# Reading a Minibinder Interface Through Its Mutants

The starting design is a 64-residue minibinder that rests a helix and a strand against a bacterial lactate racemase C-terminal domain-containing protein.

Target: MIGCKRPFQIVITSNNGYPLDQNLYQSVKGMSAAAQIVEEDGLILFASECSDGFPDHGSYRKLLFDYPSPEALLDAIRQPGFSMFDQWQVQLQALICTKACVGIFSKLEANEVRKAHLTPVKSLQDSLEIELDRVGSDATVALLPEVPLTVPYLL

Starting design: MSYDEELLEVVEYLISRARRSADDDGRVDMEVFRSDDRTFYRMEFEFKDDDGDERRIRIEIFFR

The binder's strand 3 pairs, backbone to backbone, with target Ser137 through Leu143. Helix 1 sets Leu7, Val10 and Leu14 against a largely hydrophobic surface including target Ile12, Leu124 and Leu128. All structures and binding effects here come from a computer model's assessment of the interface, not from measurement. Each mutant is made from, and compared with, the reference: the best design so far.

## Mutant 1

Q: What follows from Phe40 to Tyr in strand 2, Ile61 to Pro in strand 3 and Phe63 to Tyr in the binder's tail?

A: The modelled interface deteriorates sharply, with no reliable pose. Phe40 has no steady partner in the reference, but Ile61 and Phe63 both meet target Pro145. Proline lacks a backbone NH and may disrupt strand 3.

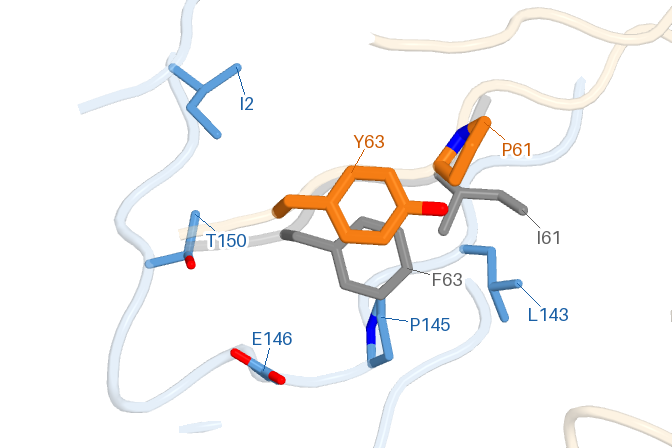
Phe63 to Tyr and Ile61 to Pro, old side chains gray and new orange, with target Leu143 and Pro145 in blue. Dashes in these pictures mark polar contacts in a single prediction; a bond that most other predictions lack is treated as absent in the text.

## Mutant 2

Q: How does the binder fare with Tyr13 to Thr in the helix, plus Ile57 to Glu and Phe62 to Val in strand 3?

A: It is strongly disfavored by the calculation and cannot be confidently placed. Tyr13 covers target Leu128, and Phe62 covers target Phe8 and Leu144. Shrinking both rings while charging a hydrophobic position plausibly removes too much nonpolar contact.

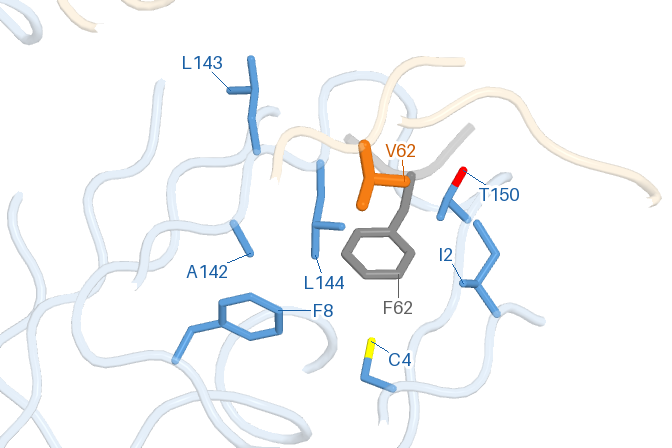
Phe62 to Val, with target Ile2, Phe8 and Leu144.

## Mutant 3

Q: What about Arg58 to Lys and Ile59 to Val, both in strand 3?

A: The modelled interface improves, and this becomes the reference. Lys58 keeps the backbone bonds to target Ala139 and Val141, while Val59 settles against target Leu143, which isoleucine only grazes. Binder Asp4 gains hydrogen bonds to the backbone of target Glu146 and Val147, suggesting better seating overall. Neither substitution can take sole credit.

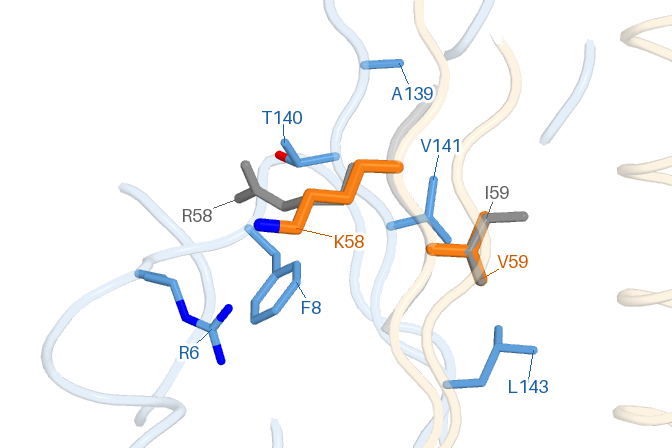
Arg58 to Lys and Ile59 to Val, with target Ala139, Val141 and Leu143.

## Mutant 4

Q: What comes of Val11 to Ala in the helix, Arg55 to Lys in strand 3 and Phe63 to Tyr?

A: The mutant is far inferior by the score. Position 11 lets go of target Tyr153, position 55 of target Ser137 and position 63 of target Val147. These scattered losses may add up.

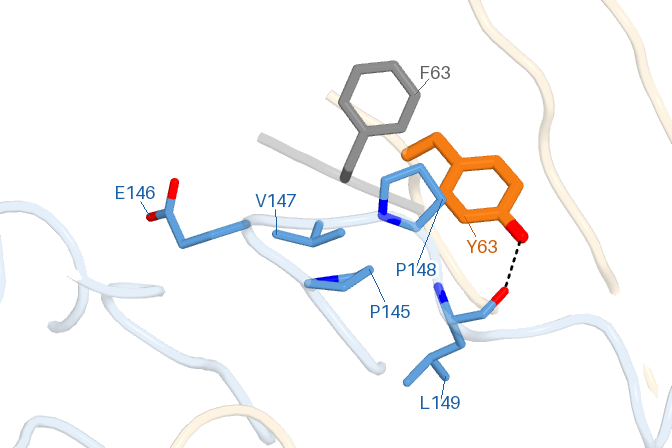
Phe63 to Tyr, with target Pro145, Val147 and Pro148.

## Mutant 5

Q: How do Tyr41 to Asn in strand 2, Glu54 to Arg in strand 3 and Phe62 to Leu perform?

A: The calculation strongly disfavors them. Tyr41 hydrogen-bonds to the backbone of target Leu149 and lies against target Val151 and Leu154; asparagine, probably too short, does neither. Leu62 trades target Ile37 for Phe8, and position 54 stays peripheral.

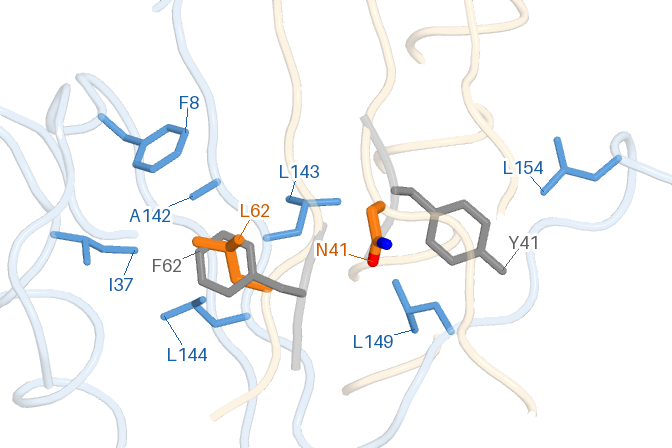
Phe62 to Leu and Tyr41 to Asn, with target Ile37, Leu144, Leu149 and Leu154.

## Mutant 6

Q: What happens with Leu14 to Lys in the helix and Lys58 to Phe in strand 3?

A: The modelled interface deteriorates severely, leaving no trustworthy pose. Phe58 removes a positive charge near target Arg6, but Lys14 introduces one where leucine meets target Leu128. Burying that charge may be costly.

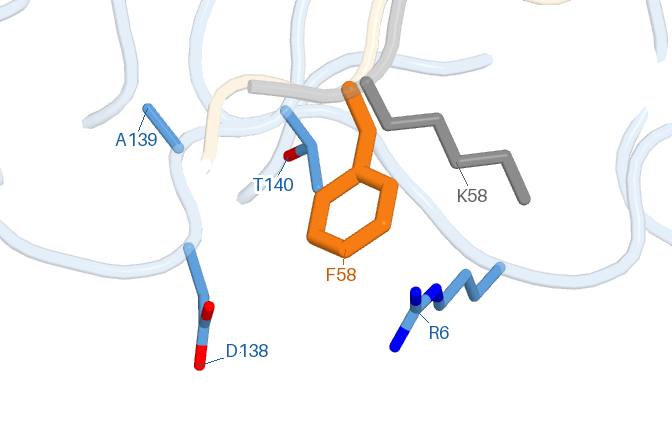
Lys58 to Phe, with target Arg6, Ala139 and Thr140.

## Mutant 7

Q: Where do Ile15 to Val in the helix and Arg64 to Leu at the C-terminus lead?

A: To a design much inferior by the score. Val15 no longer reaches target Tyr153. Leu64 touches target Thr150 but gives up hydrogen bonds with target Ser14, Asn15 and Pro145, which probably anchor the binder's tail.

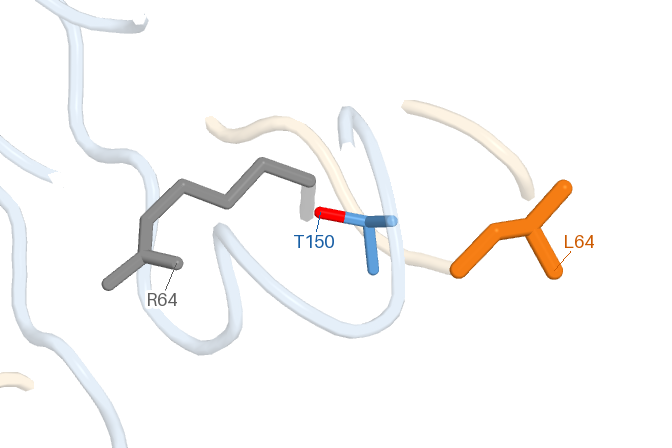
Arg64 to Leu, with target Thr150 and the old binder superimposed on the new pose.

## Mutant 8

Q: How does strand 3 take Val59 to Ser and Phe62 to Leu?

A: The pair is heavily disfavored by the calculation, and no dependable pose emerges. Serine is small and polar, a likely poor match for target Leu143, while leucine replaces the ring beside target Ile37 and Leu144.

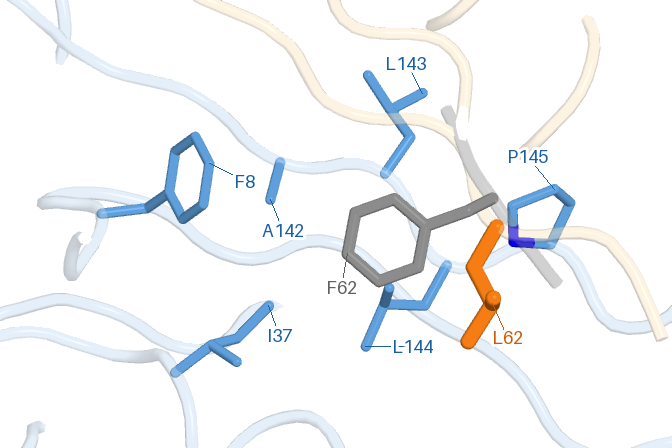
Phe62 to Leu, with target Phe8, Ile37 and Leu144.

## Mutant 9

Q: What do Tyr13 to Trp, Ile61 to Met and Phe63 to Arg do together?

A: The modelled interface deteriorates. Trp13 reaches target Leu132 but drops the hydrogen bonds to target Glu129, and Met61 keeps isoleucine's partners. Arg63 exchanges nonpolar contacts for a salt bridge with target Glu146, while binder Asp4 loses its bonds to that loop's backbone, possibly a poor trade.

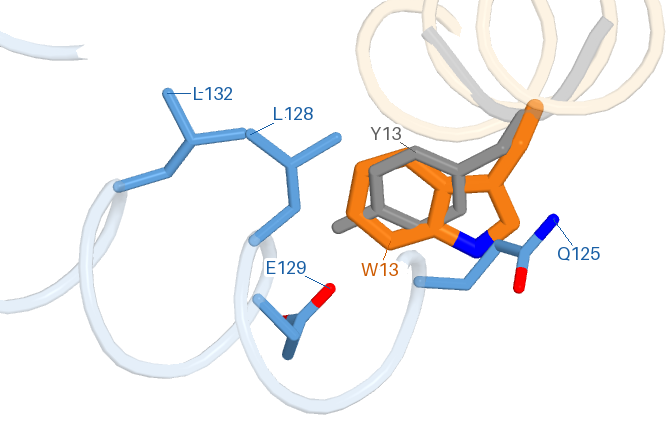
Tyr13 to Trp, with target Gln125, Leu128, Glu129 and Leu132.

## Mutant 10

Q: What is the effect of Val10 to Ile and Arg17 to Glu in the helix, with Tyr41 to Phe?

A: By the score, the result is far inferior. Reversing the charge at position 17 removes salt bridges to target Glu129 and Asp133, which likely repel glutamate. Phe41, lacking the hydroxyl, loses tyrosine's contacts. Ile10 swaps target Leu143 for Ile12 and Leu128.

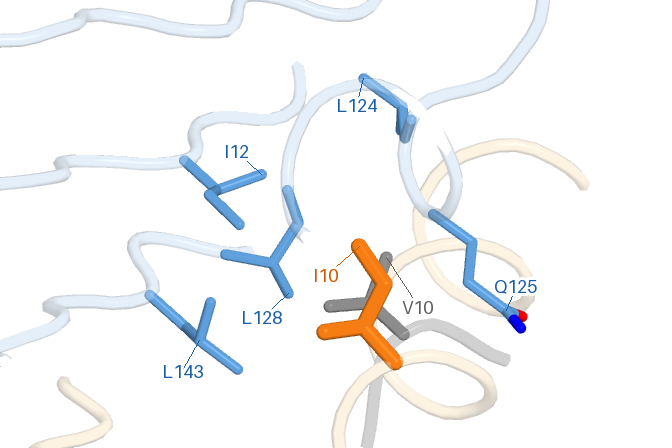
Val10 to Ile, with target Ile12, Leu124, Leu128 and Leu143.

## Mutant 11

Q: How about Glu6 to Gln and Tyr13 to Phe in the helix, with Ile61 to Leu?

A: The combination is disfavored by the calculation. Gln6 stays against target Phe105. Phe13 keeps the ring contacts but not the hydrogen bonds to target Glu129, and Leu61 loses target Pro145, so both the hydroxyl and the side-chain branching may matter.

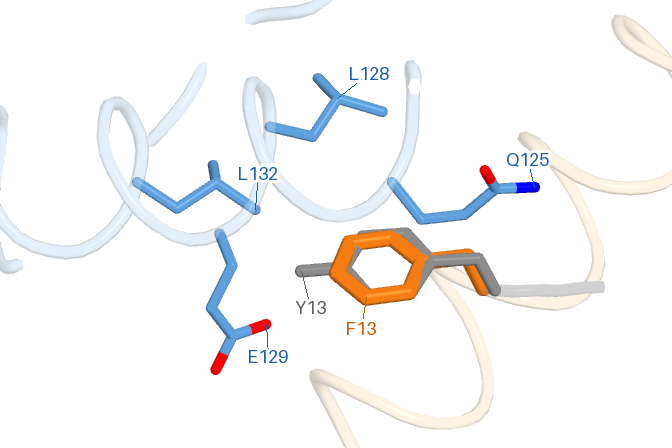
Tyr13 to Phe, with target Gln125, Leu128 and Glu129.

## Mutant 12

Q: What results from Asp4 to Glu near the helix's start, Tyr13 to Trp and Phe62 to Ile?

A: The modelled interface deteriorates greatly. The longer Glu4 still bonds to target Ser14 and Glu146 but no longer to Val147. Ile62 loses target Ile37. Trp13 again adds target Leu132, apparently without compensating.

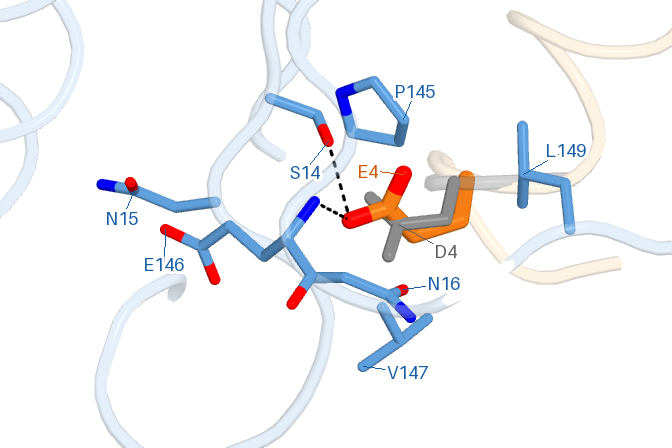
Asp4 to Glu, with target Ser14, Glu146 and Val147.

## Mutant 13

Q: And Asp4 to Gln with Phe62 to Leu?

A: This mutant is inferior by the score. Gln4 only brushes target Asn16, abandoning aspartate's hydrogen bonds, which suggests that a short carboxylate suits this site. Leu62 meets target Ile2 instead of Ile37.

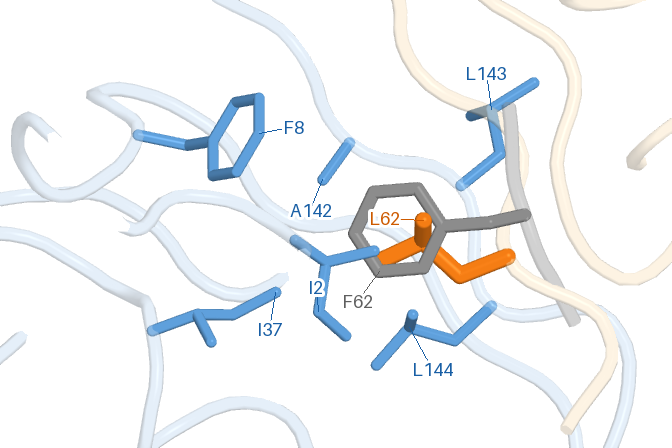
Phe62 to Leu, with target Ile2, Ile37 and Leu144.

## Mutant 14

Q: How does the helix take Tyr3 to His, Leu7 to Met and Tyr13 to Thr?

A: The calculation disfavors the set. His3 leaves target Phe105 for target Ser14 through Asn16, perhaps crowding binder Asp4, which loses contacts there. Met7 adds target Leu143, but the small Thr13 gives up target Leu128 and the hydrogen bonds to target Glu129.

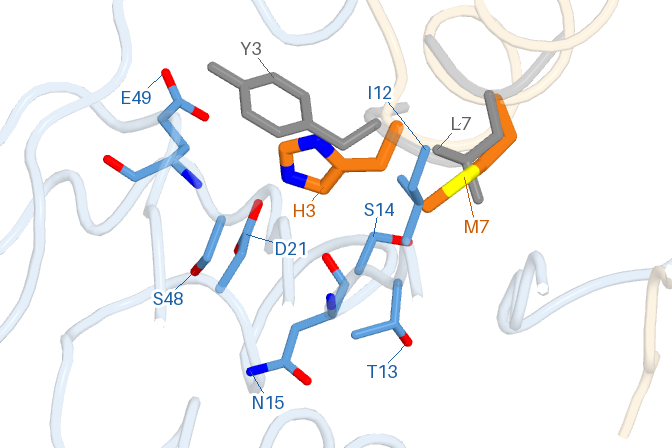
Tyr3 to His and Leu7 to Met, with target Ile12, Ser14, Ser48 and Glu49.

## Mutant 15

Q: What follows from Glu9 to Asn and Glu12 to Ile in the helix, with Phe62 to Tyr?

A: A large deterioration of the modelled interface. Position 9 remains marginal, while Ile12 loses the packing and hydrogen bond with target Tyr153. Tyr62 leaves target Ile37 for Ile2 and Cys4, perhaps because its hydroxyl fits the hydrophobic site poorly.

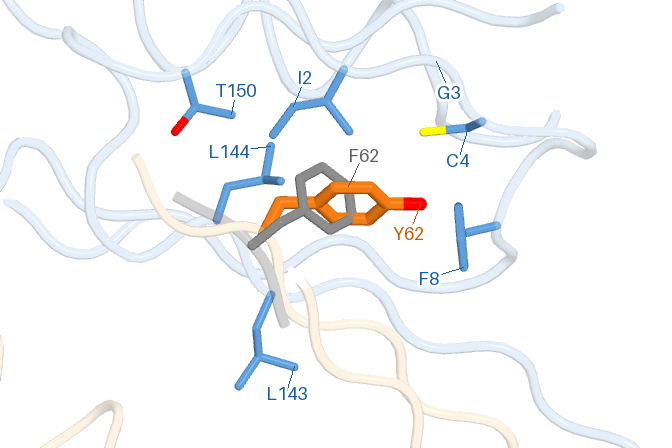
Phe62 to Tyr, with target Ile2, Cys4 and Leu144.

## Mutant 16

Q: What comes of Tyr13 to Trp and Arg20 to Asn in the helix, with Phe63 to Pro in the tail?

A: The mutant is favored by the calculation and becomes the reference. The broader Trp13 adds target Leu132, although Asn20 loses a salt bridge to target Glu129 and Pro63 only skims target Pro145. Binder Leu7 gains target Leu143, and binder Tyr41 bonds to the backbone of target Val151. Since Trp13 also appears in disfavored mutants, the benefit may depend on the combination.

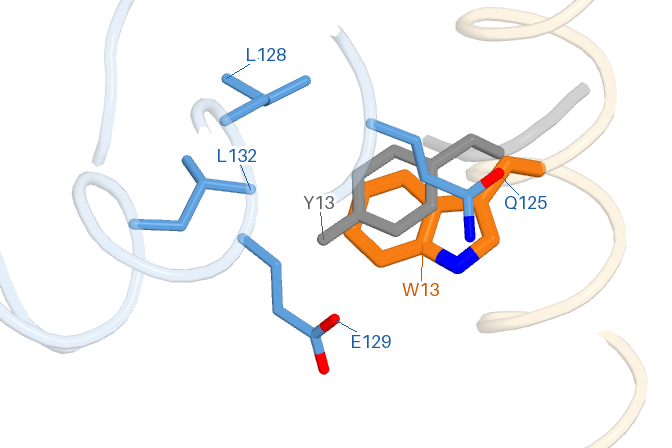
Tyr13 to Trp, with target Gln125, Leu128, Glu129 and Leu132.

## Mutant 17

Q: How do Glu6 to Thr, Val10 to Ile and Arg64 to Asn fare?

A: They are far inferior by the score, and the binder shifts. Thr6 leaves target Phe105, while Ile10 presses against target Leu124 and Leu128. Asn64 loses the hydrogen bonds to target Ser14 and Asn15, probably because it lacks arginine's reach.

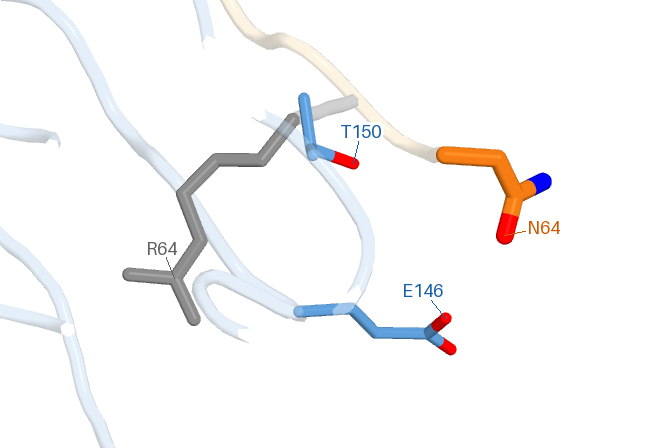
Arg64 to Asn, with target Glu146 and Thr150 and the old binder superimposed on the new pose.

## Mutant 18

Q: What happens with Val11 to Ala and Glu54 to Asp?

A: The modelled interface deteriorates sharply. Both positions only graze the target before and after, so their own contacts do not explain this. Elsewhere, binder Leu7 and Val59 both lose target Leu143.

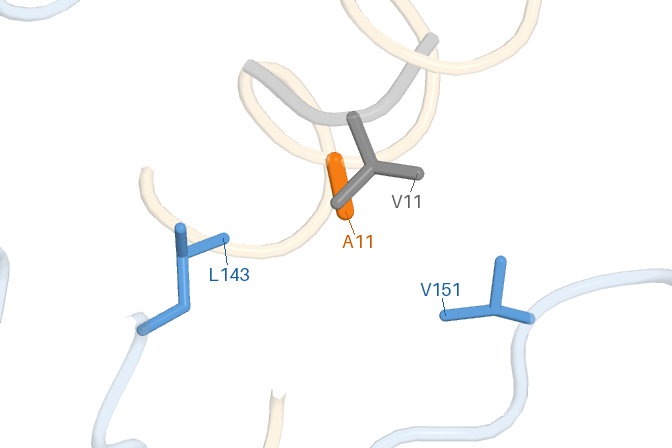
Val11 to Ala, with target Leu143 and Val151.

## Mutant 19

Q: What about Ser16 to Arg and Arg17 to Val in the helix, with Phe62 to Ile?

A: The calculation strongly disfavors them, and the pose moves. Arg16 hardly reaches target Leu155, and Val17 meets target Gln125 and Leu128. Ile62 loses target Phe8, Ile37 and Ala142, suggesting that it cannot fill the ring's place.

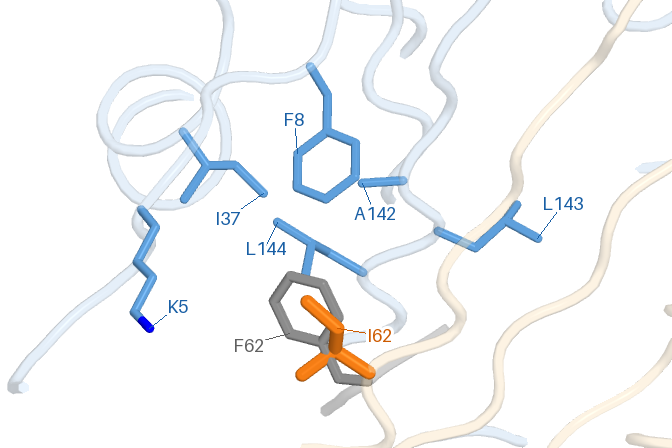
Phe62 to Ile, with target Phe8, Ile37, Ala142 and Leu144.

## What the target wants

The best design is mutant 16, far superior to the start by the score. It carries Tyr13 to Trp, Arg20 to Asn, Arg58 to Lys, Ile59 to Val and Phe63 to Pro.

Final design: MSYDEELLEVVEWLISRARNSADDDGRVDMEVFRSDDRTFYRMEFEFKDDDGDERRIKVEIFPR

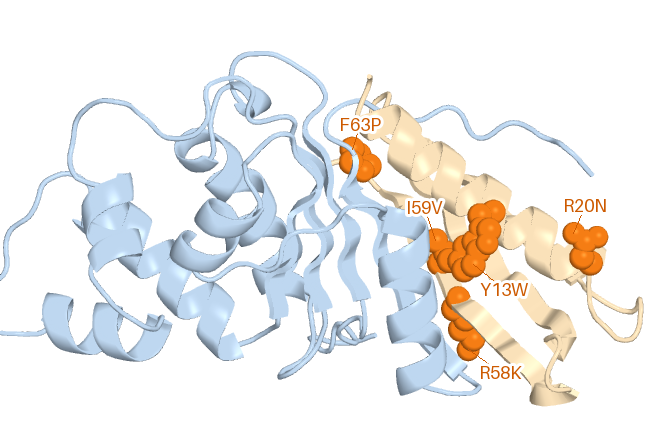
The final complex, target pale blue and binder pale orange, with side chains that differ from the start as orange spheres.

Because substitutions always come in groups, each positional preference is an inference. The predictions favor a binder strand whose residues 56, 58, 60 and 62 pair with the target's backbone, with hydrophobic Val59 and Ile61 over target Leu143. They also favor Phe62 among target Phe8, Ile37, Ala142 and Leu144: every mutant replacing it is disfavored.

On the helix, they favor a short Asp4 bonding to target Ser14, Glu146 and Val147, nonpolar residues at 7, 11 and 14, and a large aromatic at 13 against target Leu128 and Leu132. Binder Tyr41 and Arg64 add both packing and hydrogen bonds at the edges.

The predictions argue against proline within the paired strand, polar or charged residues at hydrophobic positions 14, 57 and 59, an acid at 17 facing target Glu129 and Asp133, and shorter side chains at 11, 41 and 64.